Designing a nanobody against the sensor histidine kinase YehU

The starting design is a 123-residue nanobody that lays its CDR3 loop along a strand of its target, the sensor histidine kinase YehU from Eubacteriales. The target sequence may represent just one domain of that protein.

Target sequence: MLAAQAKLKDNLLKEQKMKQKLSLDLLQEQVNPHFLYNTLDNICSLAEINENETLIEVVMNLSKFYRETLSKGSFYVTIKDEISITTAYLNIMRIRYFNKFEFTISCPDYLKAYPCLKLLLQPIVENSIYHGIAQIYYTGMINIDITESENGIRFTVRDNGVGISQKRIEEIWEEQNSHFGLKNVDQRIKLYYGDQYGLKIEQNADNGCTITLEIAKEV

Starting nanobody: AVQLQASGGGFVQPGGSLRLSCAASGFTFSSYHMGWFRQAPGKEREFVSAILRGTGKTYYADSVKGRFTISRDNSKNTVYLQMNSLRAEDTATYYCAAMLAGVIEDPSDYPYWGQGTQVTVSS

Residues are numbered sequentially along each chain, without an antibody numbering scheme. However plausible they look, all structures and binding effects here are computed rather than measured.

In CDR3, binder Gly102 makes backbone-to-backbone hydrogen bonds with target Phe103 and Ile105, and binder Ile104 makes another with target Ile105 while resting on target Thr104. Around them, binder Leu100 lies against target Glu102, binder Ala101 against target Arg94 and Phe103, and binder Val103 against target Ile105. Binder Glu105 hydrogen-bonds to target Ser106 and the backbone of target Cys107.

From CDR2, binder Lys57 forms a salt bridge with target Asp145, while binder Tyr59 hydrogen-bonds to the same aspartate and leans on target Ser106. From CDR1, binder His33 covers target Thr104 and Met141. Each mutant is built on and compared with the reference, meaning the best design so far, which at first is this one.

Mutant 1. The L100K variant shows better predicted binding. Binder Leu100 sits against target Glu102 but offers nothing to its negative charge. Lysine has enough hydrocarbon length to keep that contact, and its amino group adds a salt bridge. A positive side chain probably suits this acidic neighbour better than a purely nonpolar one. L100K is carried forward as the new reference.

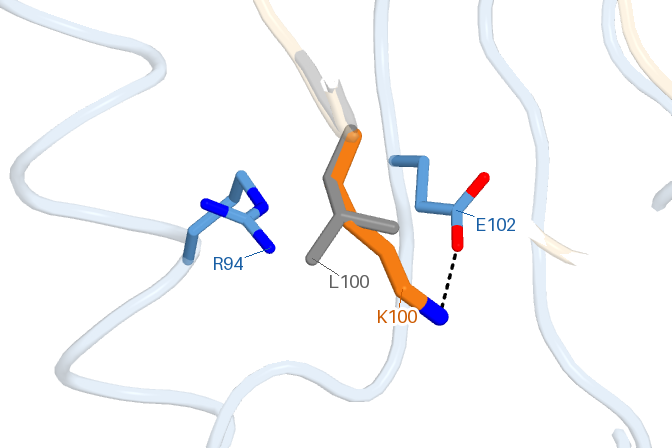
L100K beside target Arg94 and Glu102, with the old side chain in gray, the new one in orange and target residues in blue. Each close-up shows one of several predicted models, with close polar atoms joined by dashes; only those that persist from model to model count as bonds in the text.

Mutant 2. Think of Y59N/A101K/E105D as a large downgrade to predicted binding. Binder Asn59 hydrogen-bonds to target Ser106 but gives up the tyrosine's packing and its bond to target Asp145. Binder Lys101 gains a hydrogen bond to target Asn91, yet brings a positive charge close to target Arg94. Binder Asp105 lets go of target Ser106 and forms a salt bridge with target Lys112, while approaching the like charge of target Asp109. Repulsion and lost contacts plausibly outweigh the gains, though the blame cannot be assigned to one change. The reference stays.

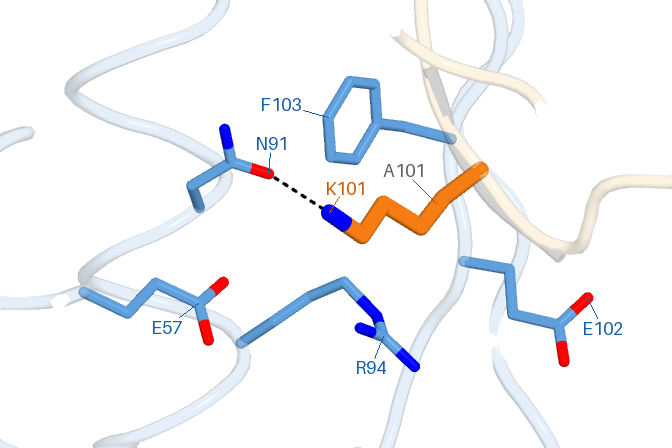
A101K with target Glu57, Asn91, Arg94, Glu102 and Phe103.

Mutant 3. The H33G/G102N/I104L mutations severely compromise predicted affinity for the target. This mutant cannot be placed reliably on the target, so only the old contacts can guide us. H33G removes the ring that covers target Thr104 and Met141, and the other changes alter both binder residues that pair with the target strand. Disturbing that pairing is a reasonable suspicion, but the three effects cannot be separated. None of the changes is kept.

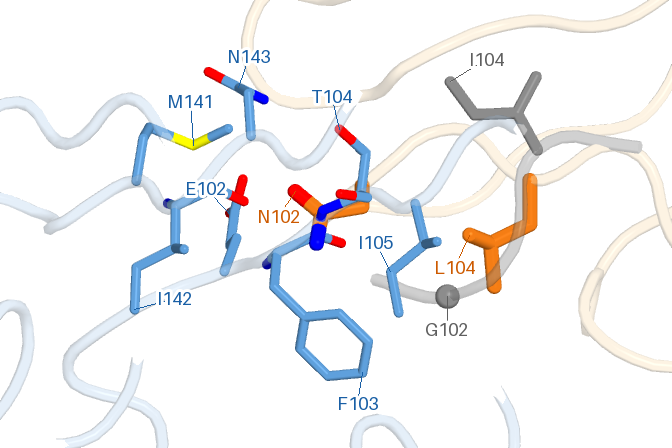
G102N/I104L laid onto the reference pose, with target residues Glu102 to Ile105 and Met141 to Asn143.

Mutant 4. The Y59L/G102D/I104T variant shows much poorer binding in the prediction. Again, no trustworthy bound arrangement emerges. Leucine lacks the hydroxyl that binder Tyr59 offers to target Asp145, aspartate puts a charge where glycine pairs with the target backbone, and threonine presents less nonpolar surface to target Thr104 than isoleucine does. Any of these could contribute, and the reference is unchanged.

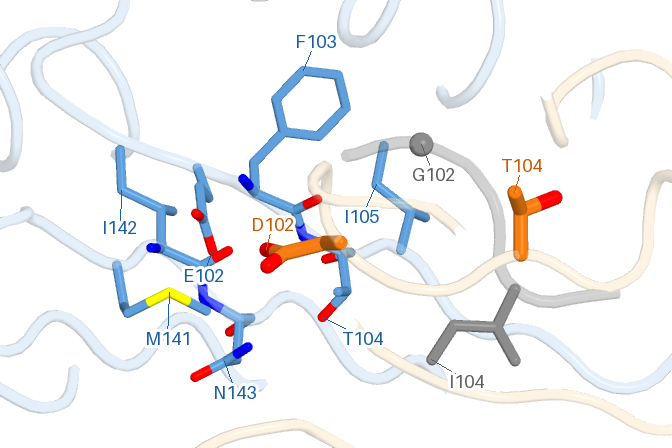
G102D/I104T laid onto the reference pose, with target residues Glu102 to Ile105 and Met141 to Asn143.

Mutant 5. Think of L52D as a steep downgrade to modelled binding. Binder Leu52, in CDR2, only grazes target Thr104 and Asn143, and aspartate makes similarly faint contact with target Met141 and Asn143. The clearer difference lies elsewhere: binder Tyr59 loses both its packing and its hydrogen bond with target Asp145. A charge at position 52 may be hard to accommodate and may shift how CDR2 sits. A residue with little direct contact can still matter, and the leucine stays.

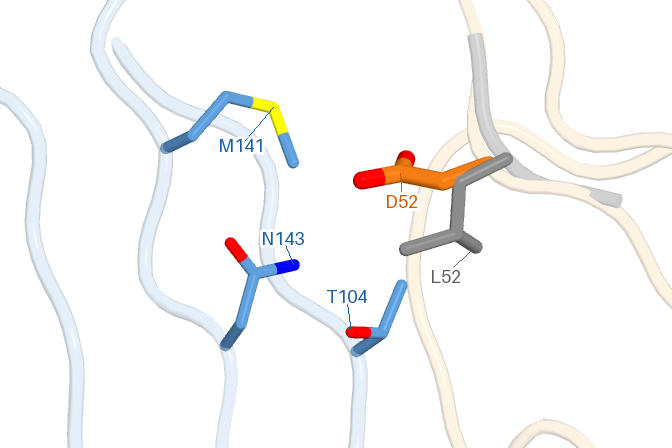
L52D with target Thr104, Met141 and Asn143.

Mutant 6. The G102P mutation is expected to compromise affinity for the target badly. Binder Gly102 bonds through its backbone to target Phe103 and Ile105, whereas the proline mutant has no dependable placement. Proline has no amide hydrogen to donate, and its ring restricts backbone angles, so it is likely a poor fit for this strand pairing. Here a change at position 102 is enough by itself to cause the predicted loss. Glycine is retained.

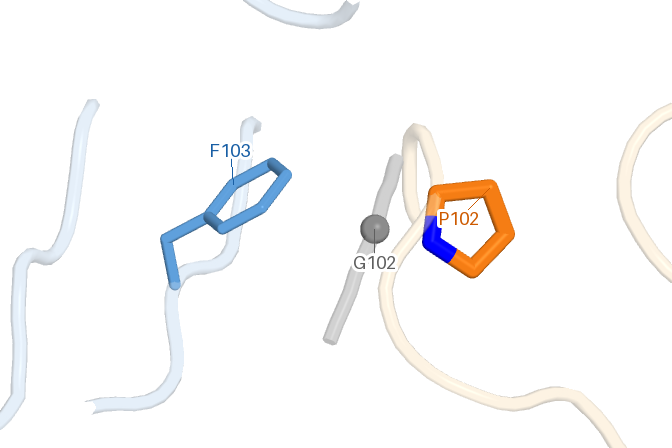
G102P with target Phe103.

Mutant 7. The G102E variant shows far poorer computed binding. Binder Glu102 keeps the backbone bonds to target Phe103 and Ile105, and even adds packing against target Thr87 and Phe103 and a hydrogen bond to target Asn91. Meanwhile, binder Ala101 loses contact with target Arg94. These contacts do not readily explain so large a drop. Perhaps a side chain here strains the loop or is costly to strip of water, which would fit the proline result in pointing to a preference for glycine. The reference stands.

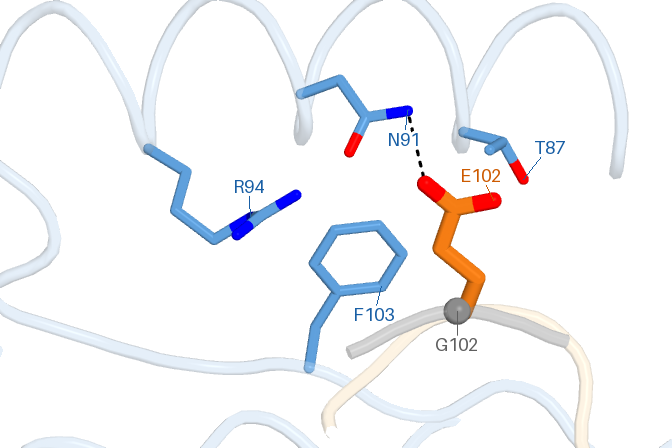
G102E with target Thr87, Asn91, Arg94 and Phe103.

Mutant 8. Think of A101S as an upgrade to predicted binding. Serine preserves the alanine's packing against target Arg94 and Phe103, and adds hydrogen bonds to that arginine and to the backbone of that phenylalanine. It seems to satisfy nearby polar groups with little extra bulk, and without the positive charge that lysine brings in mutant 2. The reference now carries L100K/A101S.

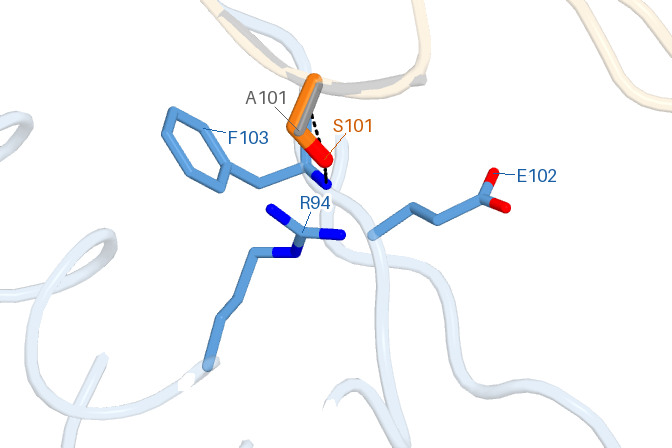
A101S with target Arg94, Glu102 and Phe103.

Mutant 9. The T55N mutation leaves predicted affinity for the target about where it is. Neither threonine nor asparagine at this CDR2 position makes lasting contact with the target. Exchanging one small polar residue for another away from the contact surface presumably gives little to gain or lose. The change is not adopted here.

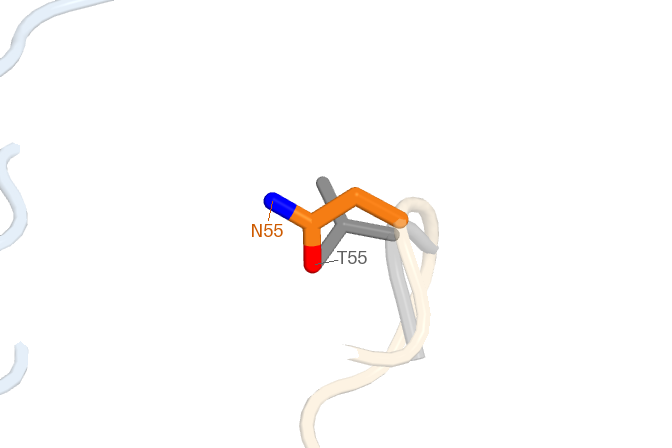
T55N, with no target residue near enough to be drawn.

Mutant 10. The G54N/T55N/D106E variant shows essentially unchanged binding in the model. None of the three original residues holds steadily to the target. Binder Asn54 now lies against target Met141 and hydrogen-bonds to target Asn143, which binder Asn55 just brushes, while binder Glu106 stays free. The new contacts bring no net benefit, possibly because ordering a polar side chain and displacing its water cost as much as the contacts return. The reference remains L100K/A101S.

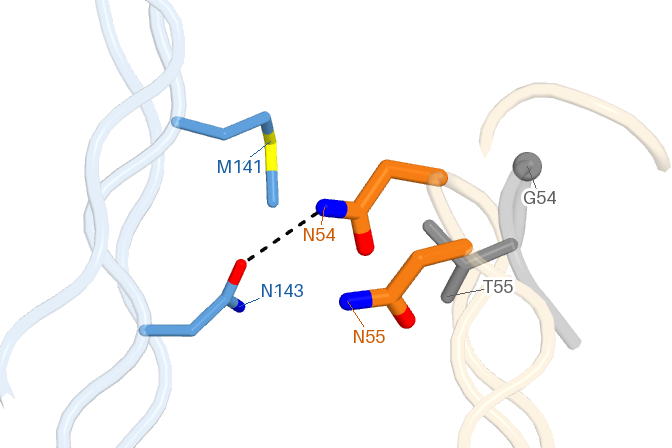
G54N/T55N with target Met141 and Asn143.

Mutant 11. Think of R53S/K100D/S101A as a downgrade to expected binding. In the reference, binder Arg53 and Lys100 both form salt bridges with target Glu102. Both bridges disappear, although binder Asp100 finds a new one with target Arg94 while still lying against the glutamate. Returning binder position 101 to alanine also removes the serine's hydrogen bonds. That reversal probably contributes, given mutant 8, but the share of the charge changes is unresolved. All three are discarded.

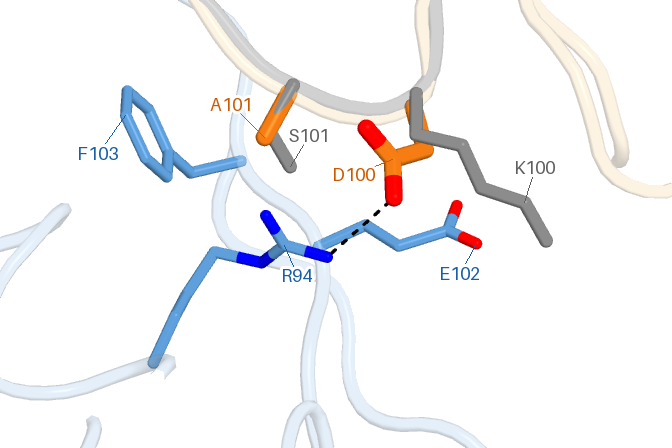
K100D/S101A with target Arg94, Glu102 and Phe103.

Mutant 12. The E105L mutation compromises modelled affinity for the target. Binder Glu105 rests on target Ser106 and hydrogen-bonds both to it and to the backbone of target Cys107. A leucine side chain can make neither bond, and it only skims target Ser106, Cys107 and Pro108. This end of the strand appears to reward a hydrogen-bond acceptor over nonpolar bulk, so glutamate stays.

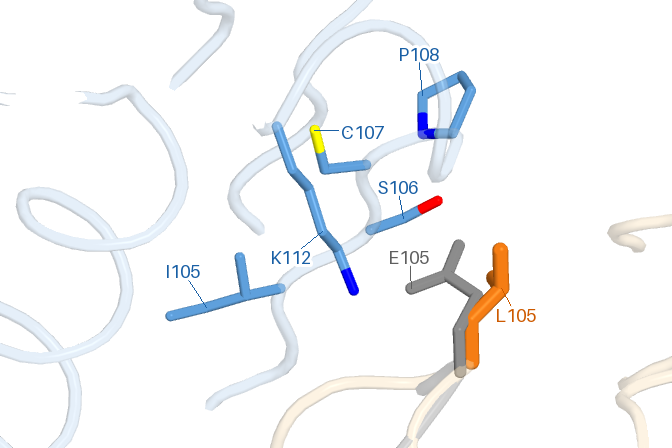
E105L with target Ile105, Ser106, Cys107, Pro108 and Lys112.

Mutant 13. The D106E variant shows about the same predicted binding. The change lengthens the binder side chain by one methylene group and preserves its charge, and neither version engages the target steadily. This agrees with mutant 10, which contains the same change. The reference keeps its aspartate.

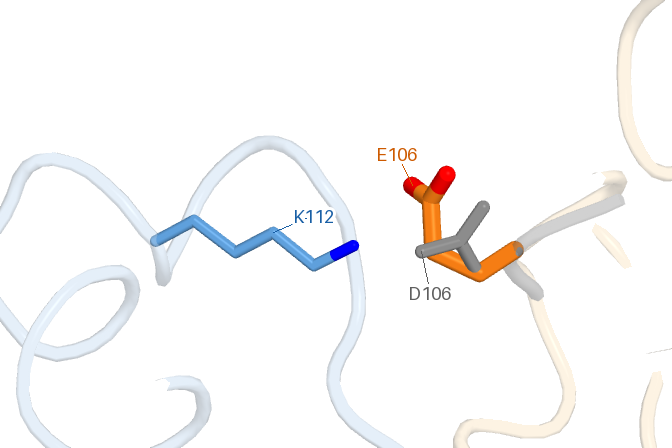
D106E with target Lys112.

Mutant 14. Think of S31T/H33N/T55N as an upgrade to computed binding. Binder Thr31 loses the serine's faint touch on target Glu102, binder Asn33 only grazes target Thr104 where histidine rested against it, and binder Asn55 has no steady partner. Elsewhere, binder Arg53 settles onto target Met141 and binder Ser101 gains a hydrogen bond to target Glu102, while binder Arg53 and Lys100 lose their salt bridges to that glutamate. The benefit may come from this rearrangement, though the contacts alone do not make it obvious. T55N is neutral by itself, which hints at the CDR1 changes, but neither is tested alone. All three enter the reference.

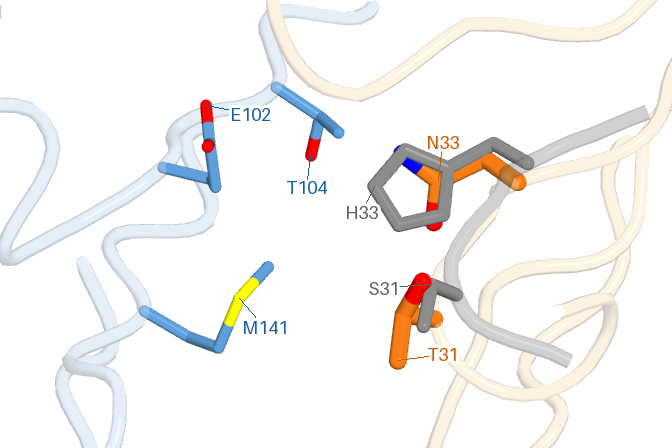
S31T/H33N with target Glu102, Thr104 and Met141.

Mutant 15. The K100R mutation is predicted to spare affinity for the target without improving it. In the current reference, binder Lys100 lies against target Glu102 with no salt bridge. Arginine keeps the contact and restores the bridge, to no clear advantage. A long, positive side chain near the glutamate may therefore matter more than one particular ion pair. Lysine is kept.

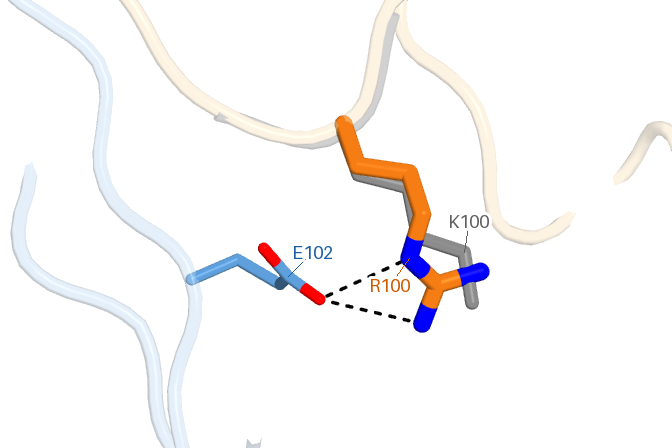
K100R with target Glu102.

The best design overall is mutant 14, which carries S31T/H33N/T55N/L100K/A101S relative to the start. It is predicted to bind far better than the starting nanobody, and its interface is modelled with confidence.

Final nanobody: AVQLQASGGGFVQPGGSLRLSCAASGFTFSTYNMGWFRQAPGKEREFVSAILRGNGKTYYADSVKGRFTISRDNSKNTVYLQMNSLRAEDTATYYCAAMKSGVIEDPSDYPYWGQGTQVTVSS

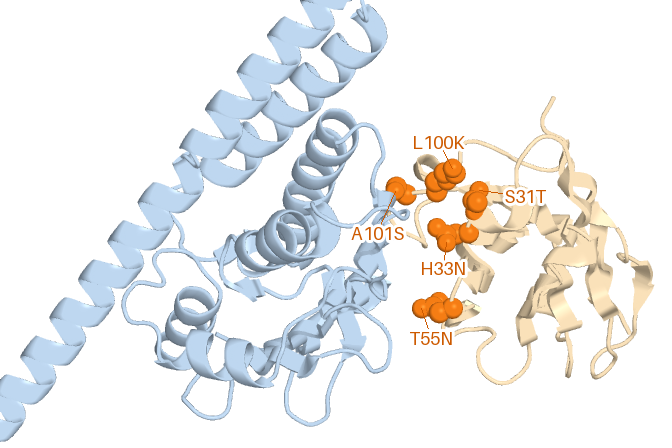
The whole final complex, with the target in pale blue, the binder in pale orange and side chains that differ from the start as orange spheres.

The predictions favor a binder whose CDR3 pairs its backbone with target Phe103 and Ile105. Binder Gly102 and Ile104 carry that pairing, and glycine is preferred to both replacements tested alone, whereas the isoleucine is changed only in combination. Beside them, the favored binder side chains are a long, positive one at 100, facing target Glu102; a small hydroxyl-bearing one at 101, by target Arg94 and Phe103; and glutamate at 105, reaching target Ser106 and Cys107.

In CDR2, the favored design keeps binder Leu52 on target Thr104, binder Arg53 on target Met141, and binder Lys57 and Tyr59 at target Asp145, although only the leucine is probed individually. Binder Thr31 and Asn33 are supported as part of a combination, and binder positions 54, 55 and 106 tolerate the changes tried. The predictions argue against replacing binder Gly102, putting aspartate at binder position 52, or trading the hydrogen bonds of binder Glu105 for nonpolar bulk. More tentatively, they discourage placing like charges next to target Arg94, Glu102 or Asp109.